The starting design is a 66-residue minibinder that sits against a helical surface of the small ribosomal subunit protein bS20. All structures and binding outcomes described here are computed predictions, not measurements.

Target sequence: MANIKSAKKRISVIEKKTALNRVRKSQIKTAIRRFEDAVAAGNREDAVAKFQYAQKRIYQVASKGTIHKNAAARKVAKLAQKLNGMNA

Starting design: DEEARLAMELLMAITREMARRFGPNAVIPYFRPGRRGPELVVVDASPEARAEVRRLFREFLRRYRQ

Predicted complex (target, then binder):
Amino acid sequence: MANIKSAKKRISVIEKKTALNRVRKSQIKTAIRRFEDAVAAGNREDAVAKFQYAQKRIYQVASKGTIHKNAAARKVAKLAQKLNGMNA
Amino acid sequence: DEEARLAMELLMAITREMARRFGPNAVIPYFRPGRRGPELVVVDASPEARAEVRRLFREFLRRYRQ
Repeated sequence: MANIKSAKKRISVIEKKTALNRVRKSQIKTAIRRFEDAVAAGNREDAVAKFQYAQKRIYQVASKGTIHKNAAARKVAKLAQKLNGMNA
Repeated sequence: DEEARLAMELLMAITREMARRFGPNAVIPYFRPGRRGPELVVVDASPEARAEVRRLFREFLRRYRQ
């Protein structure tokens, strides 16, 4: 019958992890937006720097388990397509 | 996730080495989705740079798996 205290602790851990995951996903969205702004401004050097930062941040978040490595790869590939489009 | 951390570390190491050899931002490796998971490719790069990035990835990965 010790499961009530264990269940309360597990629920609290889940809520904290959920909140952290939301923050991590927001940080990814911000990094992506900054990259997209650099692309829209036509500044390739800035866009490359923002791409490298966004890729690093996305994989840091994936390393924490917030997103799967396949989802990280999809997000980064979309950014790379935009970066490639600047040369066209 | 340990695989994602390894991927990030390998990617950053390869990016650093390519910047040393070809200059900053000349070679930009990244992982894209593949049928067997993420696949290493390079943004708008010469065949030589692509081949060198793949060679470095295999070398660094081999060292990690010792």

The binder's first helix rests A4, A7, M8 and L11 on the target stretch from Q55 to S63, while E3 forms a salt bridge with target K69. Binder I28, Y30 and F31 cover a largely hydrophobic surface made of target V48, F51, Y59, V76 and A80. Binder P33 and P38 meet target A73, and binder D1 and D44 hydrogen-bond to target S63 and N87, respectively. Each candidate derives from the parent, the best design so far, and all substitutions are in the binder.

## Candidate 1

E3->D + N25->F + F31->I is expected to reduce affinity and is not retained. The original residues contact target K69, V48 and Y59, respectively, but the candidate cannot be placed reliably. A shortened acid, a bulkier loop or a missing aromatic ring could each contribute.

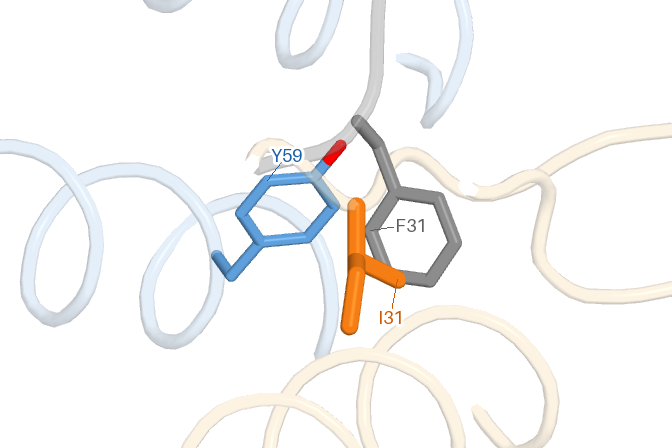
F31->I is overlaid on the parent's pose near target Y59, with the old side chain gray, the new one orange and the target blue. Each close-up shows one of several predicted models, with close polar atoms joined by dashes; some don't hold up in repeat predictions, and the text doesn't count them.

## Candidate 2

V41->D gives a better predicted binder and becomes the parent. Neither side chain at this second-strand position touches the target consistently, but binder D44 gains a backbone hydrogen bond to target N84. The benefit is therefore probably indirect.

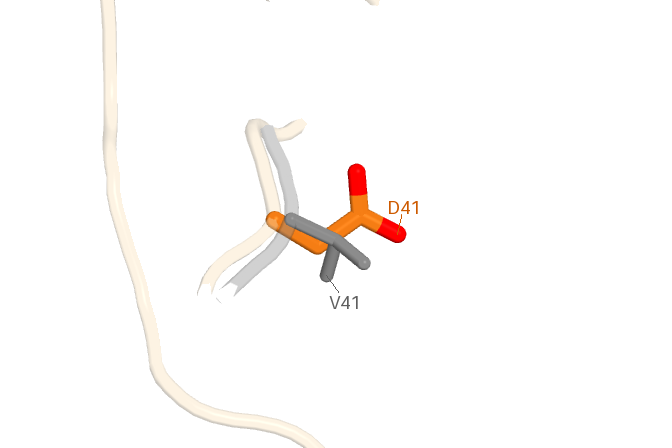
V41->D is shown with no target residue near enough to draw.

## Candidate 3

N25->I is expected to reduce affinity sharply, so the parent stands. The asparagine lies in a loop against target V48, and its replacement leaves no dependable binding arrangement. Asparagine adopts backbone conformations that β-branched isoleucine disfavors, so loop shape may matter more here than hydrophobicity.

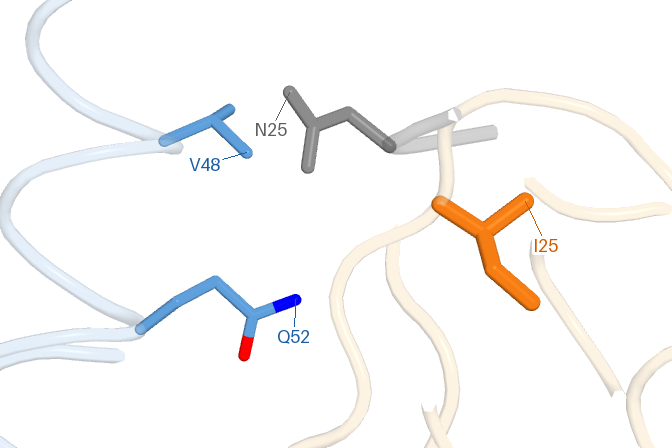
N25->I is overlaid on the parent's pose beside target V48 and Q52.

## Candidate 4

L11->E + M12->R + N25->S yields a much poorer predicted binder and is discarded. In the parent these positions touch target Q55, K56 and V48, respectively; the new contacts are uncertain. Arginine near target K56 could be repulsive, although its effect is not isolated.

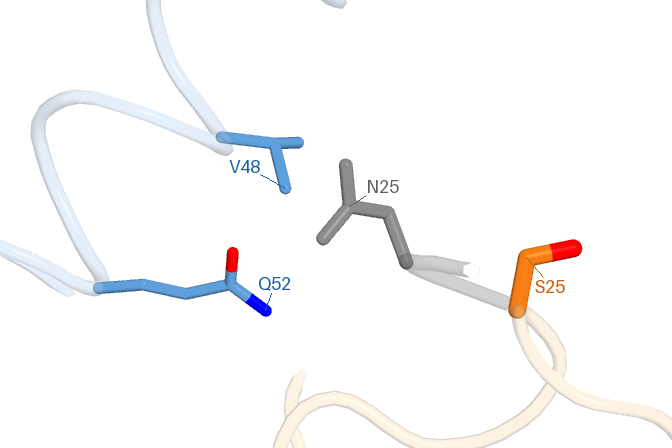
N25->S appears with target V48 and Q52.

## Candidate 5

D1->S + A26->R + F31->Y is expected to enhance affinity, and all three substitutions carry forward. Binder S1 keeps the backbone hydrogen bond to target S63 and adds one to A62. Like the phenylalanine, binder Y31 lies against target Y59 and makes a backbone hydrogen bond to Q55. Position 26 still has no lasting target contact, and the first helix loses some packing. Better anchoring of the N-terminus is one possible explanation.

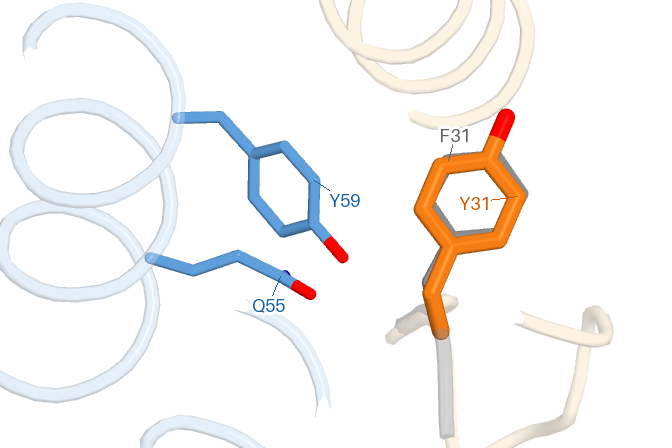
F31->Y is shown beside target Q55 and Y59.

## Candidate 6

With P33->L + G37->L + V43->L, predicted binding is far poorer, and the parent is kept. Binder P33 originally contacts target A73, R74 and A77, G37 grazes target N70, and V43 meets target F51 and L83. No reliable complex emerges, perhaps because replacing proline and glycine alters the backbone presenting these contacts.

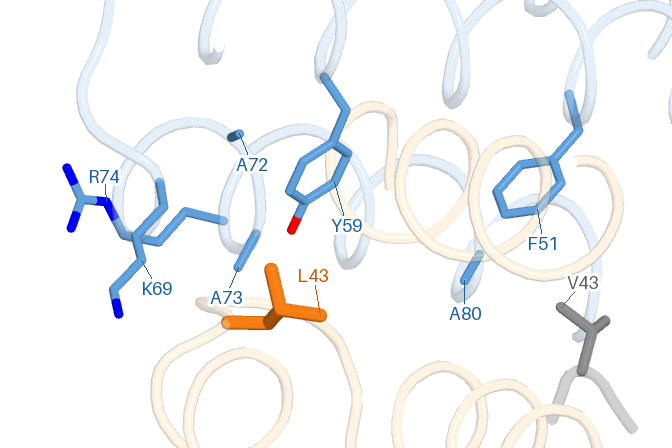
V43->L is overlaid on the parent's pose, with target residues including F51 and A80.

## Candidate 7

N25->P + Y30->R + Y31->I is expected to reduce affinity greatly and is dropped. Its placement is unresolved. Arginine puts a charge where binder Y30 covers target F51, V76 and A80, a plausible mismatch. The other substitutions constrain the loop beside target V48 and remove the ring against target Y59, so the cause may be shared.

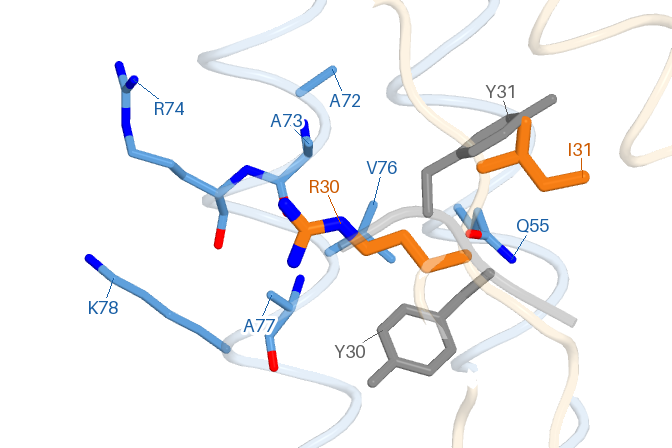
Y30->R + Y31->I is overlaid on the parent's pose, with target residues including Q55, V76 and A77.

## Candidate 8

S1->V + A4->D makes a far poorer predicted binder, leaving the parent in place. Position 1 loses its backbone hydrogen bonds to target A62 and S63 and only brushes S63. Position 4 shifts from target A62 to K69, while binder M8 and M12 lose target Q60 and K56, respectively. The pair appears to unseat the first helix.

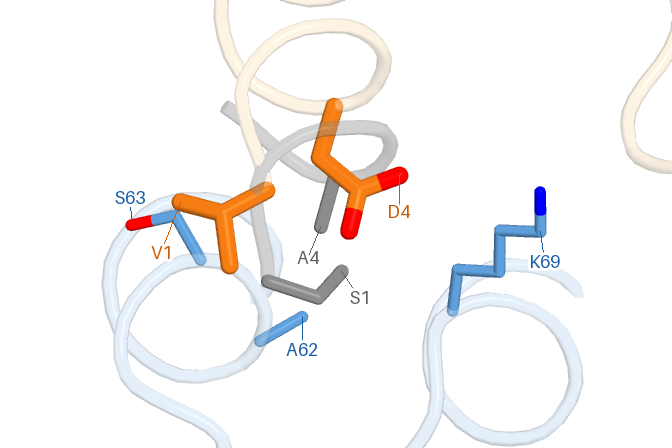
S1->V + A4->D appears with target A62, S63 and K69.

## Candidate 9

P29->H + P38->V is expected to reduce affinity substantially and is set aside. In the parent, P29 makes a backbone hydrogen bond to target Q55, and P38 rests on target K69 and A73. The candidate has no trustworthy bound model; losing proline's rigidity in either strand may be responsible.

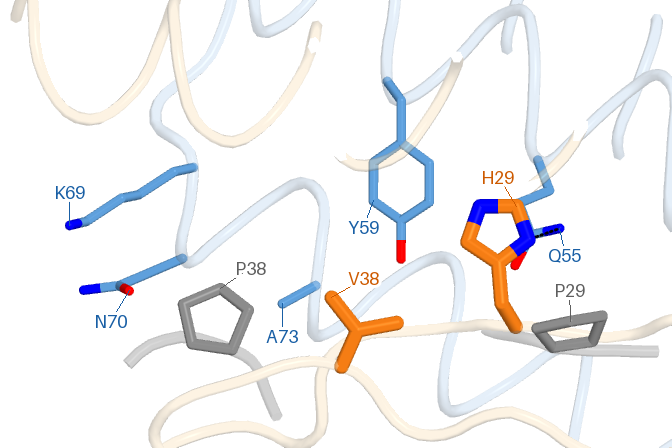
P29->H + P38->V is shown with target Q55, Y59, K69, N70 and A73.

## Candidate 10

V43->I leaves predicted affinity essentially unchanged, and the parent keeps valine. Isoleucine preserves contact with target F51 and L83 and also reaches A80 and N84. The site seems to accommodate the extra carbon without rewarding it.

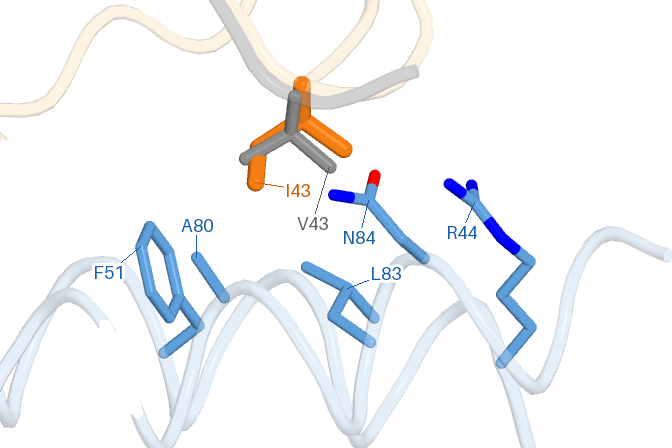
V43->I is shown among target R44, F51, A80, L83 and N84.

## Candidate 11

A4->R + R5->Y + R32->H produces a poorer predicted binder and is not adopted. Positions 4 and 5 lose their packing on target A62 and S63, while position 32 remains peripheral. Binder S1 also loses its hydrogen bond to target S63, and binder D44 its salt bridge to target R44. These losses apparently outweigh added packing by binder V43.

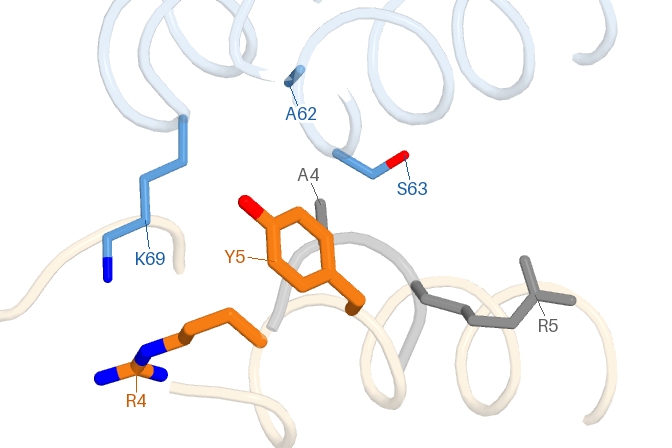
A4->R + R5->Y appears near target A62, S63 and K69, with the parent overlaid on the new pose.

## Candidate 12

A7->M + D44->N is expected to enhance affinity and becomes the parent. Whereas alanine only skims target Y59, the longer methionine lies against both Y59 and K69. Binder N44 gives up the salt bridge to target R44 and the hydrogen bond to N87, but keeps the backbone bond to target N84 and adds packing there. The new packing may compensate for the polar losses.

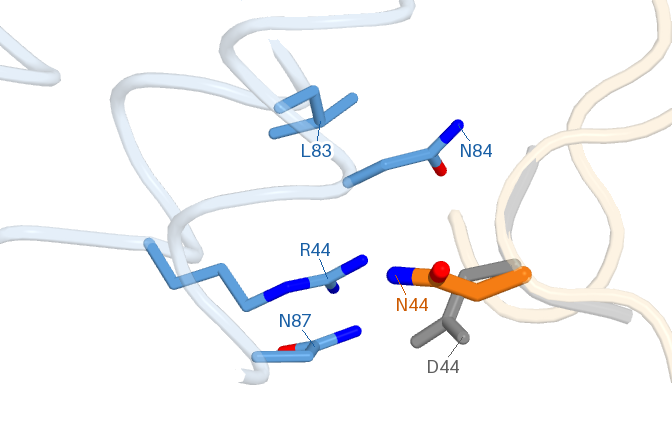
D44->N is shown with target R44, L83, N84 and N87.

## Candidate 13

L10->I + N25->G + V43->I is a better predicted binder and carries forward. Position 10 stays off the interface, and G25 makes only glancing contact with target V48 and Q52. Position 43 exchanges target L83 for A80, while binder N44 loses its backbone bond to target N84. These contacts do not readily explain the gain. Since V43->I alone is neutral in an earlier parent, glycine's conformational freedom or an internal effect of I10 may contribute.

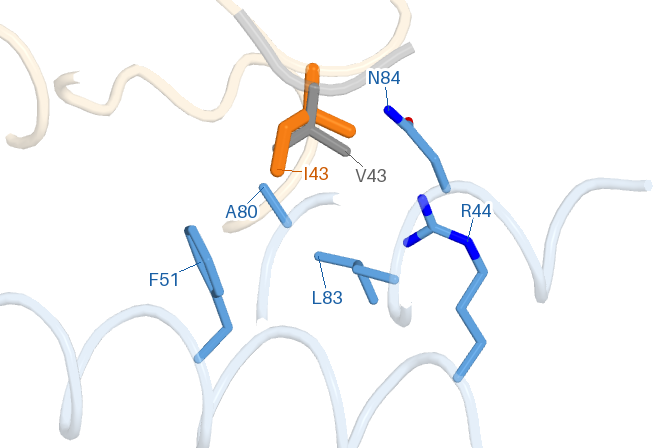
V43->I appears beside target R44, F51, A80, L83 and N84.

## Candidate 14

L11->R + L40->I is expected to enhance affinity, and both substitutions are retained. Binder R11 keeps the contact with target Q55 and adds Y59, whose ring can suit arginine's flat guanidinium group. Position 40 has no persistent target contact before or after. Binder Y31 gains a backbone hydrogen bond to target Y59, although M7 loses its contact with that residue and S1 its bond to target A62. Reorganization around Y59 may underlie the improvement, but neither substitution is tested alone.

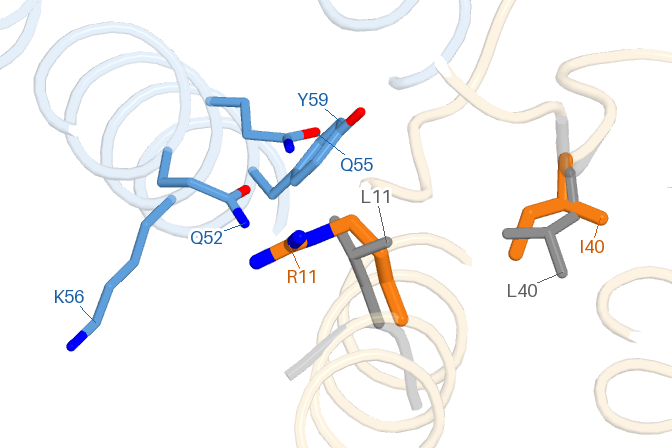
L11->R + L40->I is shown with target Q52, Q55, K56 and Y59.

## Candidate 15

A4->H gives a much poorer predicted binder and is rejected. Histidine touches target S63 and K69 as well as the original A62, but binder M7 loses K69 and M8 loses S63. The larger side chain probably crowds out its helical neighbors, consistent with the poorer candidates carrying aspartate or arginine here.

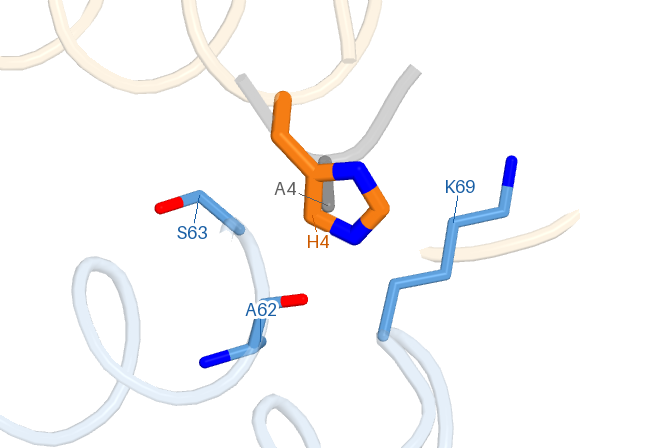
A4->H is shown against target A62, S63 and K69.

## Candidate 16

S1->V + Y31->M is expected to reduce affinity severely, and the parent remains. Binder S1 originally hydrogen-bonds to target S63, and Y31 both rests on and hydrogen-bonds to target Y59. Without a credible model of the new complex, disruption of the terminus cannot be distinguished from loss of the ring.

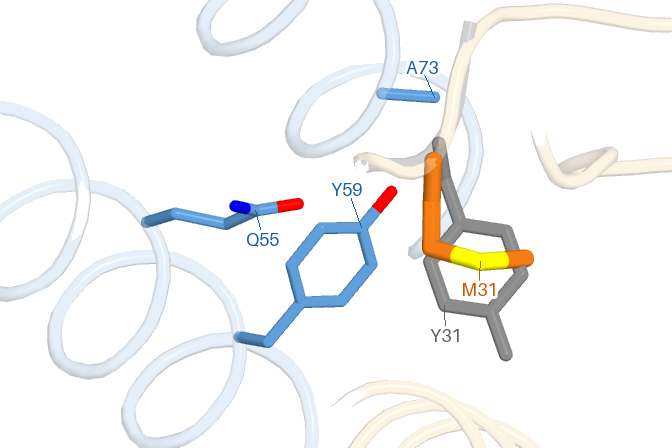
Y31->M appears with target Q55, Y59 and A73.

## Final design and target preferences

Candidate 14 is the best overall and a far better predicted binder than the starting design. It carries D1->S + A7->M + L10->I + L11->R + N25->G + A26->R + F31->Y + L40->I + V41->D + V43->I + D44->N.

Final sequence: SEEARLMMEIRMAITREMARRFGPGRVIPYYRPGRRGPEIDVINASPEARAEVRRLFREFLRRYRQ

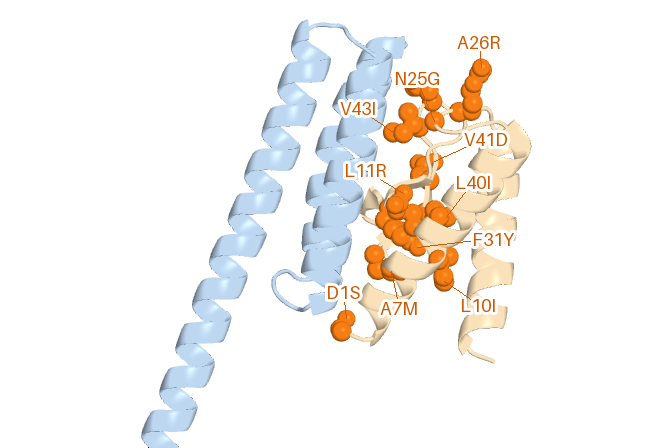
The final complex shows the target in pale blue and the binder in pale orange, with side chains that differ from the start as orange spheres.

Along the binder's first helix, the predictions favor a small residue at position 4 against target A62, with the nearby N-terminal backbone bonded to target S63. Long side chains suit positions 7, 8 and 11, where two methionines and an arginine span target Q55, Y59, Q60, S63 and K69.

On the hydrophobic surface, they favor aromatic residues at binder positions 30 and 31, facing target F51, V76, A80 and Y59. Binder I28 and valine or isoleucine at 43 flank target F51, and binder N44 meets target N84 and N87. Glycine or asparagine suits the loop at 25, and aspartate at 41 appears to help without direct contact.

The clearest things to avoid are bulk at position 4 and isoleucine at 25, each supported by a single substitution. The predictions also favor keeping the aromatic pair and the prolines at 29, 33 and 38, and avoiding valine at position 1, although that evidence comes only from combined substitutions.